# Designing a minibinder against a universal stress protein

The target is a universal stress protein from *Atopococcus tabaci*.

Target sequence: MRRIVLGYDGSAVAKKDINDILALAKGFPDLHIDILYVIPYNQAEDETIDLTGKFSRTNEERIRSIKEHFKALAEQQVSHSVEIVIGNPAERIIEYATVKDADLIMVGHRGLNPLREAFVGSVSRKVIRESPIPVYVIK

Starting binder: MSFVAYFFTNKSNRRAARRLFREIVRVFERYARENGLPEEDRPRLFFVPVDEDLEAAERLIDRL

Predicted complex (target, then binder):
């Protein structure tokens, strides 16, 4: 296995997902992780309308925040990259993974709150149903 | 490390997907052995062929 695309929507990615990636990287020494952050189409339009300069600074801050969240990958010398795209999250994840010839897609899992986060599964469900690439989900 | 994970396939190449699943299982088994994980704490990875039983896969997805 040489390439994983991790779909990241800005929600809390549990330490379990990061630990799984670290364990996989020990067994697959040529592994590269593409961290794909998808800005939903309606949010990107709102940000563009408000402030073009603010949108640019928001992306820089977003990249820095994503890199900090996944800092364990850099600390363990795991090859990874951060990519930001605009569009429908499930469609962009599948498209990106297909173009990159990824071996595996990883997507987020449910929240831990008894009052479920409203959308924990919606993008994950569409990716699982539509993907021609295997999809890894941690319970 | 204790975890349960699901490896979903739908439209994937079935032979290639099963091969990758087995490779991942071997990596996790080695990781558990090398870190001295008790049997109850060992990683559990489940193969879920969505295209073979859509209804069972959908019920599992609903619990995620």
């Amino acid at each position: 296995m040489r390439r994983i695309v991790l779909g990241y929507d800005g929600s809390a990615v549990a330490k379990k997902d990061i630990n799984d990636i670290l364990a996989l990287a020990k067994g697959f020494p040529d592994l590269h992780i593409d961290i794909l952050y998808v800005i939903p189409y309606n949010q990107a339009e709102d940000e563009t309308i408000d402030l073009t300069g603010k949108f640019s600074r928001t992306n820089e801050e977003r990249i820095r925040s994503i890199k900090e969240h996944f800092k364990a990958l850099a600390e363990q010398q795991v090859s990874h990259s951060v990519e930001i795209v605009i569009g429908n999250p499930a469609e962009r994840i599948i498209e990106y993974a297909t173009v990159k010839d990824a071996d595996l897609i990883m997507v987020g899992h449910r929240g831990l709150n008894p009052l479920r986060e409203a959308f924990v599964g919606s993008v994950s469900r569409k990716v699982i149903r539509e993907s021609p690439i295997p999809v890894y989900v941690i319970k | 490390m204790s975890f349960v994970a699901y490896f979903f396939t739908n439209k994937s190449n079935r032979r290639a997907a099963r091969r990758l699943f087995r490779e991942i299982v071997r990596v996790f088994e080695r990781y558990a052995r090398e870190n001295g994980l008790p049997e109850e704490d060992r990683p559990r990875l489940f193969f879920v062929p969505v295209d073979e039983d859509l209804e069972a896969a959908e019920r599992l997805i609903d619990r995620l």

All structures and binding effects described here come from computation rather than experiment.

## Round 1

The starting binder is the first parent, meaning the best design so far. It receives S to L at position 12 and I to D at position 61. Loop residue S12 hydrogen-bonds to the backbone of target P132, while I61, in the second helix, rests against target R125 and I128.

Predicted binding is reduced. L12 touches P132 and D61 pairs with target K139, but the binder shifts and loses its salt bridges to target R125 and R129, probably outweighing the new contacts.

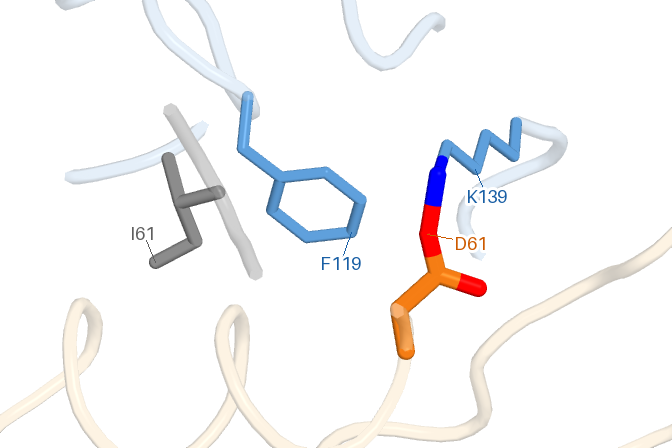
I to D at position 61 near target F119 and K139, with the old binder overlaid on the new pose, the old side chain gray, the new orange and target residues blue. Dashes in these pictures mark polar contacts in a single prediction; the text counts only contacts that most of the models share.

## Round 2

The swaps are F to V at position 8, in the first strand, and L to H at position 64. Both original residues contact target V137, and F8 also reaches target I128.

The pair is predicted to be tolerated, and the parent stays. Neither replacement holds V137, but V8 keeps I128 and the backbone hydrogen bond to target V135, which may matter more than the ring.

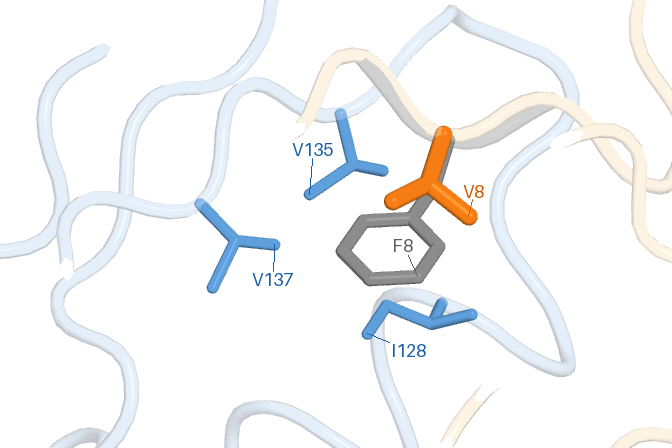
F to V at position 8, beside target I128, V135 and V137.

## Round 3

Next come L to K at position 20 and I to Y at position 61. L20, in the first helix, lies against target M1 and D103; I61 meets target R125 and I128.

The predicted loss is large. K20 forms a salt bridge with D103 but leaves M1, Y61 only grazes target K139, and the bridges to target R125 and R129 disappear. Lost nonpolar packing at either site could be responsible.

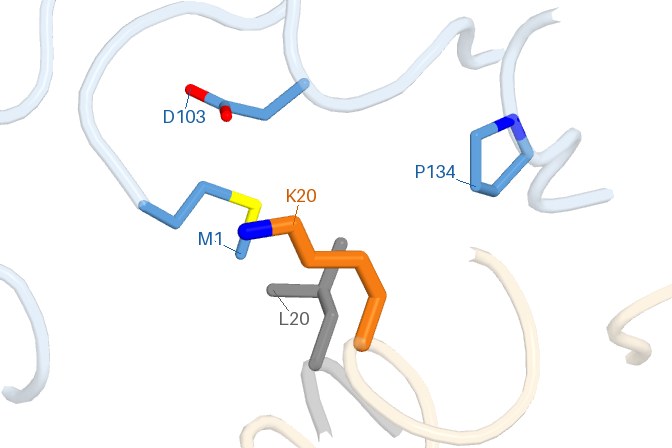
L to K at position 20, with target M1, D103 and P134.

## Round 4

Y to Q at position 6 accompanies L to F at position 20. Strand residue Y6 touches target K139 and bonds to the backbone of target V137, while L20 contacts target M1 and D103.

The modelled interaction gets much weaker. Q6 keeps the backbone bond but releases K139, and F20 retains leucine's partners. Removing the tyrosine ring or crowding position 20 might explain the drop.

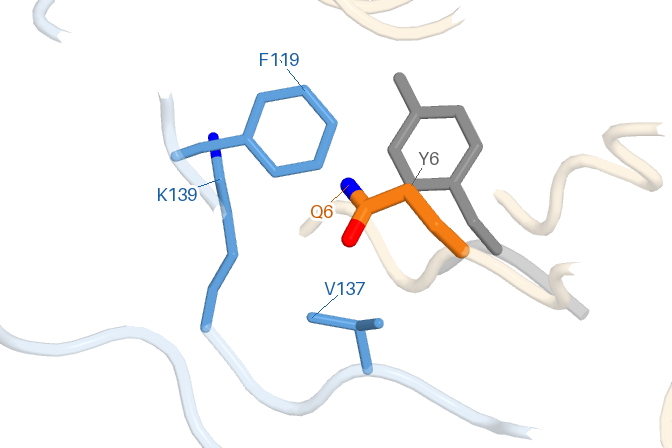
Y to Q at position 6, near target F119, V137 and K139.

## Round 5

This round combines S to E at position 12 with I to M at position 24. S12 bonds to target P132, and I24, in the first helix, sits among target M1, L24 and F28.

Predicted binding is essentially unchanged, so neither swap is kept. M24 additionally reaches target L104 and Y136, while E12 has no lasting partner. The effects may be small or may cancel.

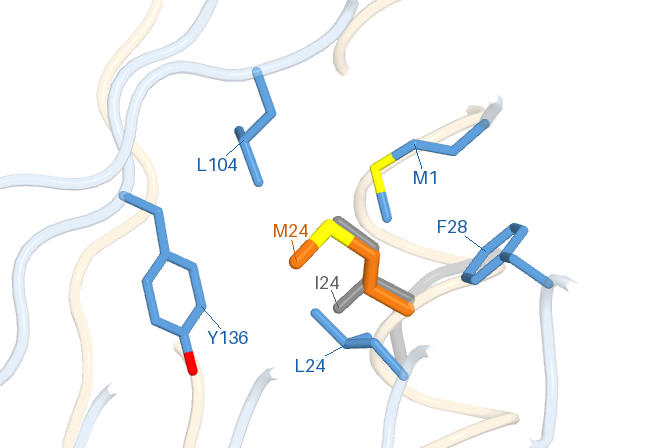
I to M at position 24, among target M1, L24, F28, L104 and Y136.

## Round 6

One loop takes both N to P at position 10 and S to E at position 12. The original residues hydrogen-bond to the target backbone at R129 and P132, respectively.

The predicted effect is neutral, leaving the parent in place. P10 lies against target P132 and I133, and the hydrogen bonds vanish, suggesting that they are dispensable.

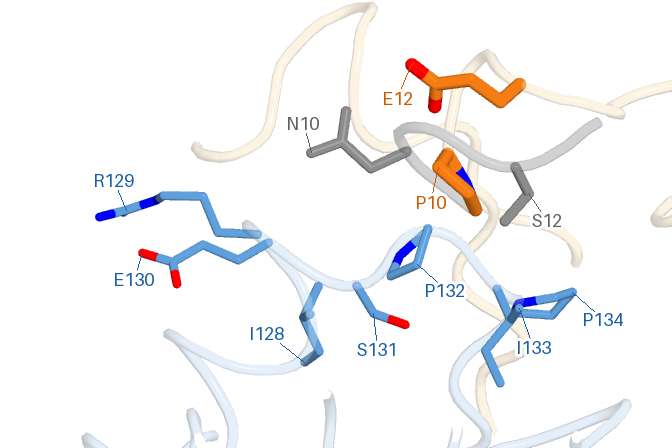
N to P at position 10 and S to E at position 12, along target I128 through P134.

## Round 7

The swaps are V to I at position 4 and Y to P at position 31. Strand residue V4 shares a backbone hydrogen bond with target K139; Y31, in the first helix, touches target A23.

Together they are predicted to be damaging. I4 adds packing against K139, but P31 loses A23, and binder I24 and F28 also shed contacts. Proline, lacking a backbone amide hydrogen, probably disturbs the helix.

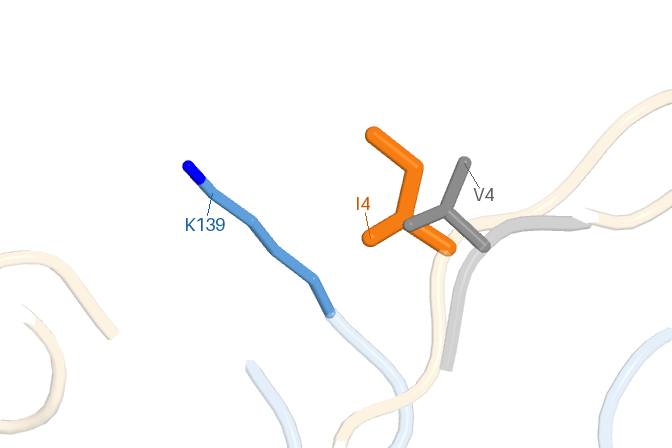
V to I at position 4, beside target K139.

## Round 8

V to E at position 4 comes with R to S at position 63. V4 bonds to the backbone of target K139, a residue that R63 only brushes from the second helix.

Predicted binding is improved, and this design becomes the parent. E4 keeps the backbone bond and S63 remains marginal, so the contacts do not explain the gain. Both swaps make the binder more negative near K139, which may suit that lysine.

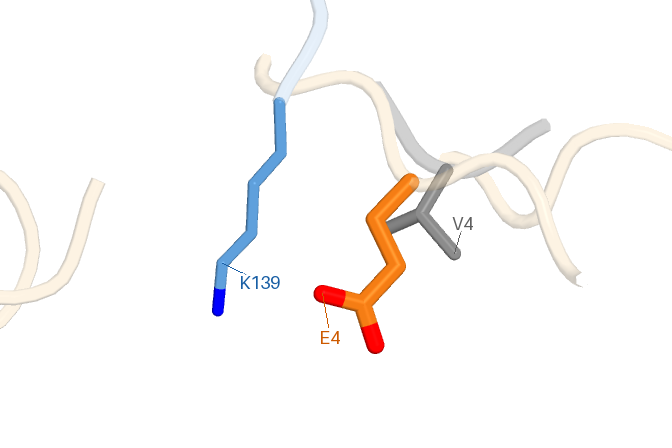
V to E at position 4, beside target K139.

## Round 9

The new parent receives N to P at position 10 and I to M at position 24. N10 bonds to target R129, and I24 contacts target M1, L24 and F28.

There is no clear predicted gain or loss, and the parent stands. P10 meets target P132 through P134, while M24 trades M1 for target L104 and Y136. Broader contact alone is apparently insufficient.

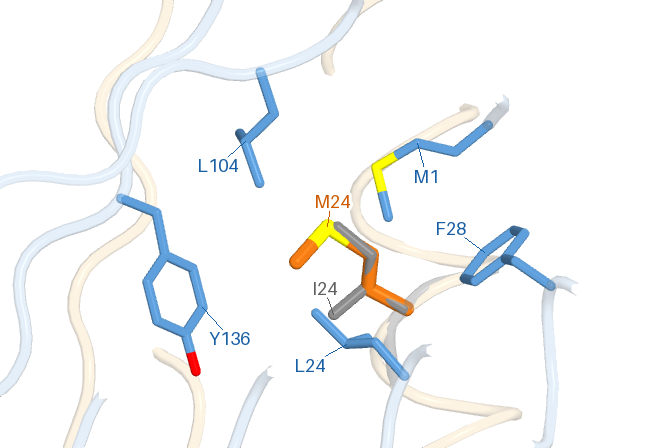
I to M at position 24, with target M1, L24, F28, L104 and Y136.

## Round 10

The second helix takes E to L at position 58 and D to Y at position 62. These acids form salt bridges with target R129 and R125, respectively.

The predicted effect is negative. L58 touches target V120 and R125, and Y62 finds target F119, but binder I61 loses its packing. Nonpolar contact seems a poor substitute for charge pairing here.

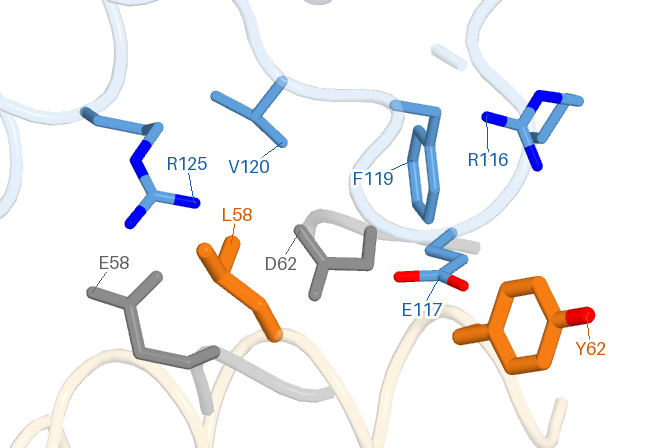
E to L at position 58 and D to Y at position 62 near target F119, V120 and R125, with the old binder overlaid on the new pose.

## Round 11

L to R at position 20 joins Y to L at position 31. L20 contacts target M1 and D103, while Y31 spans target A23 and K26 in this parent.

Predicted binding is sharply reduced. R20 keeps its neighbors and adds a salt bridge to D103, yet L31 loses K26, and binder I24 and V27 lose some packing. The first helix probably sits less snugly.

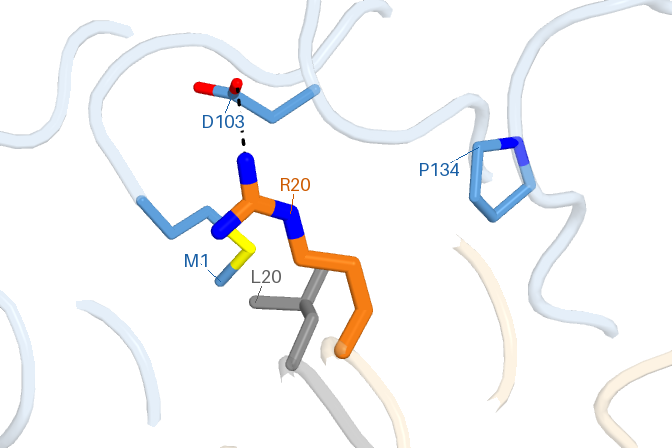
L to R at position 20, near target M1, D103 and P134.

## Round 12

Here the swaps are Y to W at position 31 and S to P at position 63. Y31 rests against target A23 and K26; S63 skims target K139.

The modelled interaction gets weaker. W31 retains only A23, and P63 makes no stable contact. Losing K26 or placing proline in the second helix could account for this.

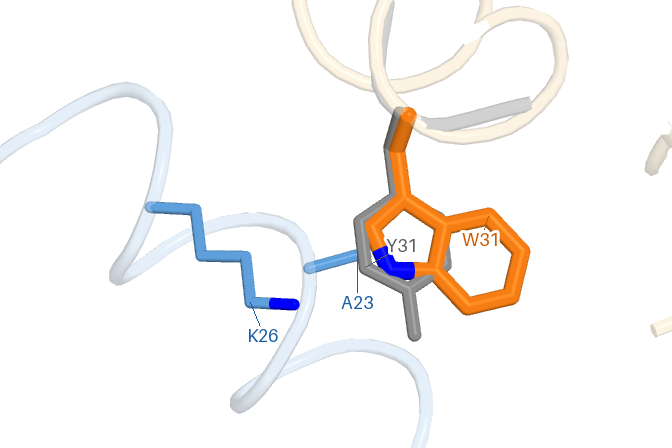
Y to W at position 31, with target A23 and K26.

## Round 13

V to Y at position 27 is paired with D to Y at position 62. V27, in the first helix, nestles against target L24, G27 and F28, and D62 pairs with target R125.

The predicted effect is strongly negative. Y27 hydrogen-bonds to the target backbone at A23 and G27 but leaves F28, while Y62 forfeits the salt bridge. Tyrosine may be too bulky where the binder and target helices approach closely.

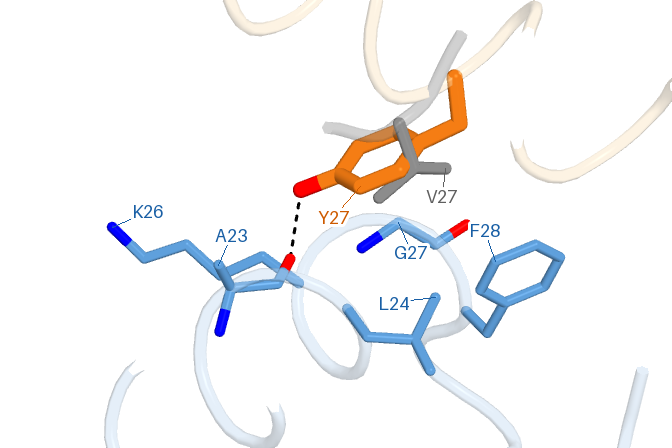
V to Y at position 27, against target A23, L24, K26, G27 and F28.

## Round 14

The first strand takes A to F at position 5 and T to K at position 9. A5 contacts target Y136 and I138, and T9 touches target P134.

A predicted loss follows. F5 exchanges I138 for target D20, K9 has no regular partner, and binder L45 loses Y136. The larger ring may displace neighboring side chains.

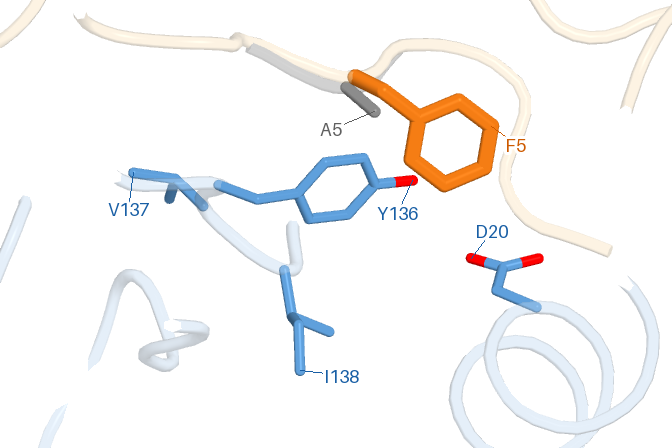
A to F at position 5, near target D20, Y136, V137 and I138.

## Round 15

The first helix takes I to M at position 24 and F to L at position 28. Binder I24 touches target M1, L24 and F28; binder F28 touches target D20, A23, L24 and Y136.

The combination is predicted to be advantageous and becomes the parent. M24 reaches target L104 and Y136, L28 keeps target D20 and L24, and binder E58 gains a bridge to target R125. Since M24 brings no predicted gain in earlier pairings, the smaller leucine may make room for it, though L28 could also help independently.

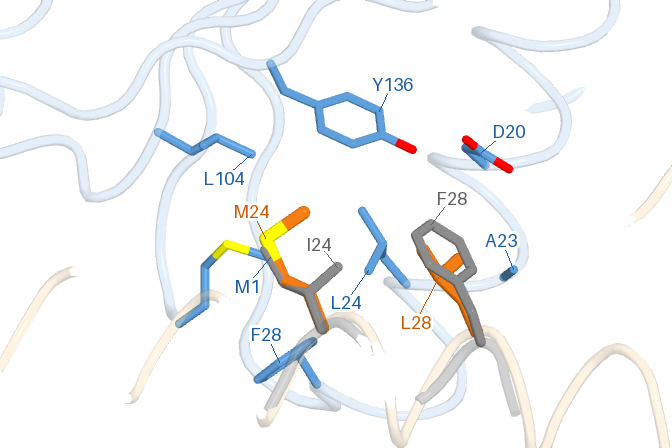
I to M at position 24 and F to L at position 28, among target D20, L24, F28, L104 and Y136.

## Round 16

The swaps are N to K at position 13 and L to I at position 37. Neither original loop residue consistently touches the target.

Predicted binding is reduced. The replacements also stay off the target, so direct contacts offer no explanation. The effect may be indirect, as binder E58 loses its bridge to target R125.

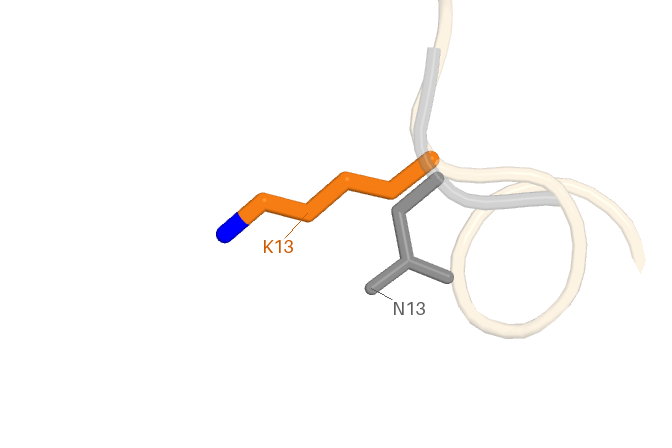
N to K at position 13, with no target residue close enough to draw.

## Round 17

M to L at position 1 accompanies D to R at position 62. Binder M1 has no persistent target contact, whereas D62 pairs with target R125.

These swaps are predicted to be damaging. Neither new residue engages the target. Reversing the charge at position 62 removes a salt bridge and plausibly repels R125.

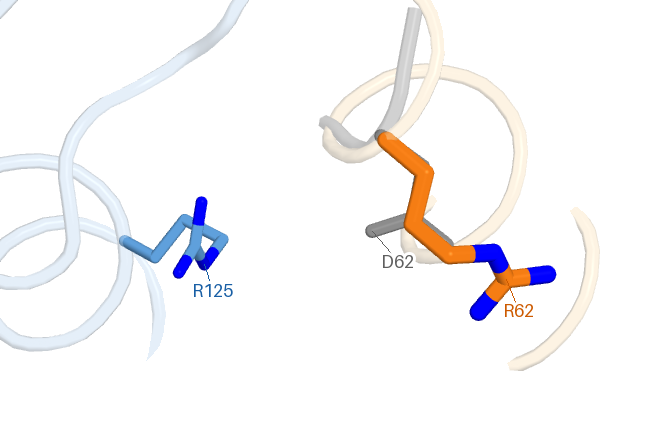
D to R at position 62, near target R125.

## Round 18

L to F at position 28 comes with V to L at position 50. Binder L28 contacts target D20 and L24, while loop residue V50 just reaches target I128.

The modelled interaction gets weaker. Binder F28 regains target A23 and Y136, and L50 settles against I128, but binder E58 loses its bridge to target R125. Phenylalanine may crowd binder M24, although L50 could share the blame.

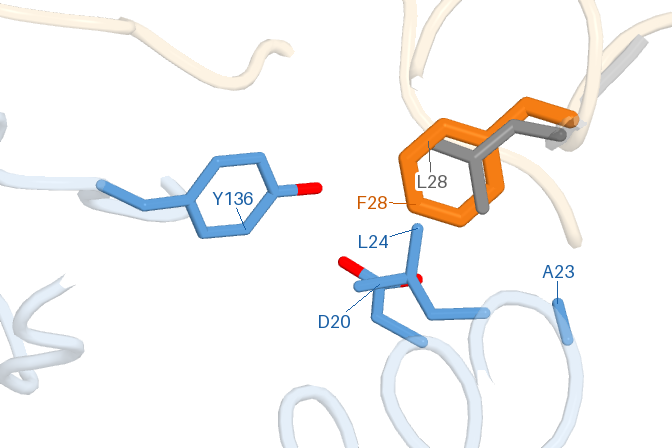
L to F at position 28, with target D20, A23, L24 and Y136.

## What this target wants from a binder

The best design comes from round 15 and has improved predicted binding over the start. It carries V to E at position 4, I to M at position 24, F to L at position 28 and R to S at position 63.

Final binder: MSFEAYFFTNKSNRRAARRLFREMVRVLERYARENGLPEEDRPRLFFVPVDEDLEAAERLIDSL

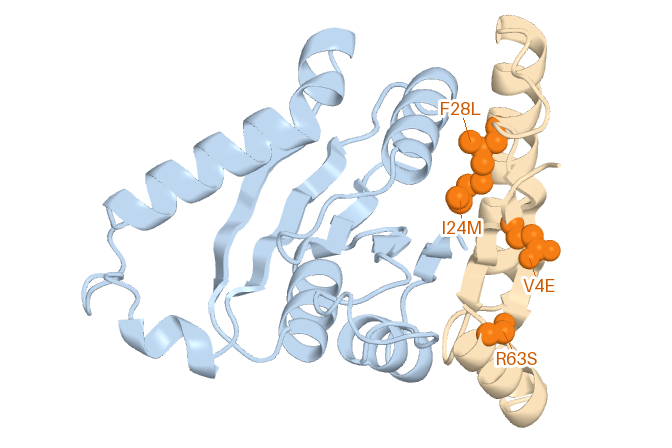
The final complex, with the target pale blue, the binder pale orange and side chains that differ from the start as orange spheres.

The predictions favor a binder strand whose positions 4, 6 and 8 pair with the target backbone at K139, V137 and V135. They lean toward a small residue at 5, tyrosine at 6 and more negative charge near target K139. Position 8 accepts valine, and loop positions 10 and 12 allow some variation.

In the first helix, they favor moderately sized nonpolar side chains at binder positions 20, 24, 27 and 28, covering the patch around target M1, L24, F28 and Y136, with tyrosine at binder position 31. In the second, they favor acids at 58 and 62 facing target R125 and R129, with isoleucine at 61.

Because the swaps come in pairs, these individual preferences are inferences. The predictions argue against charged or aromatic replacements at binder positions 20 and 61, bulky rings at 5 and 27, proline within the helices, and removing the acids that face the target's arginines.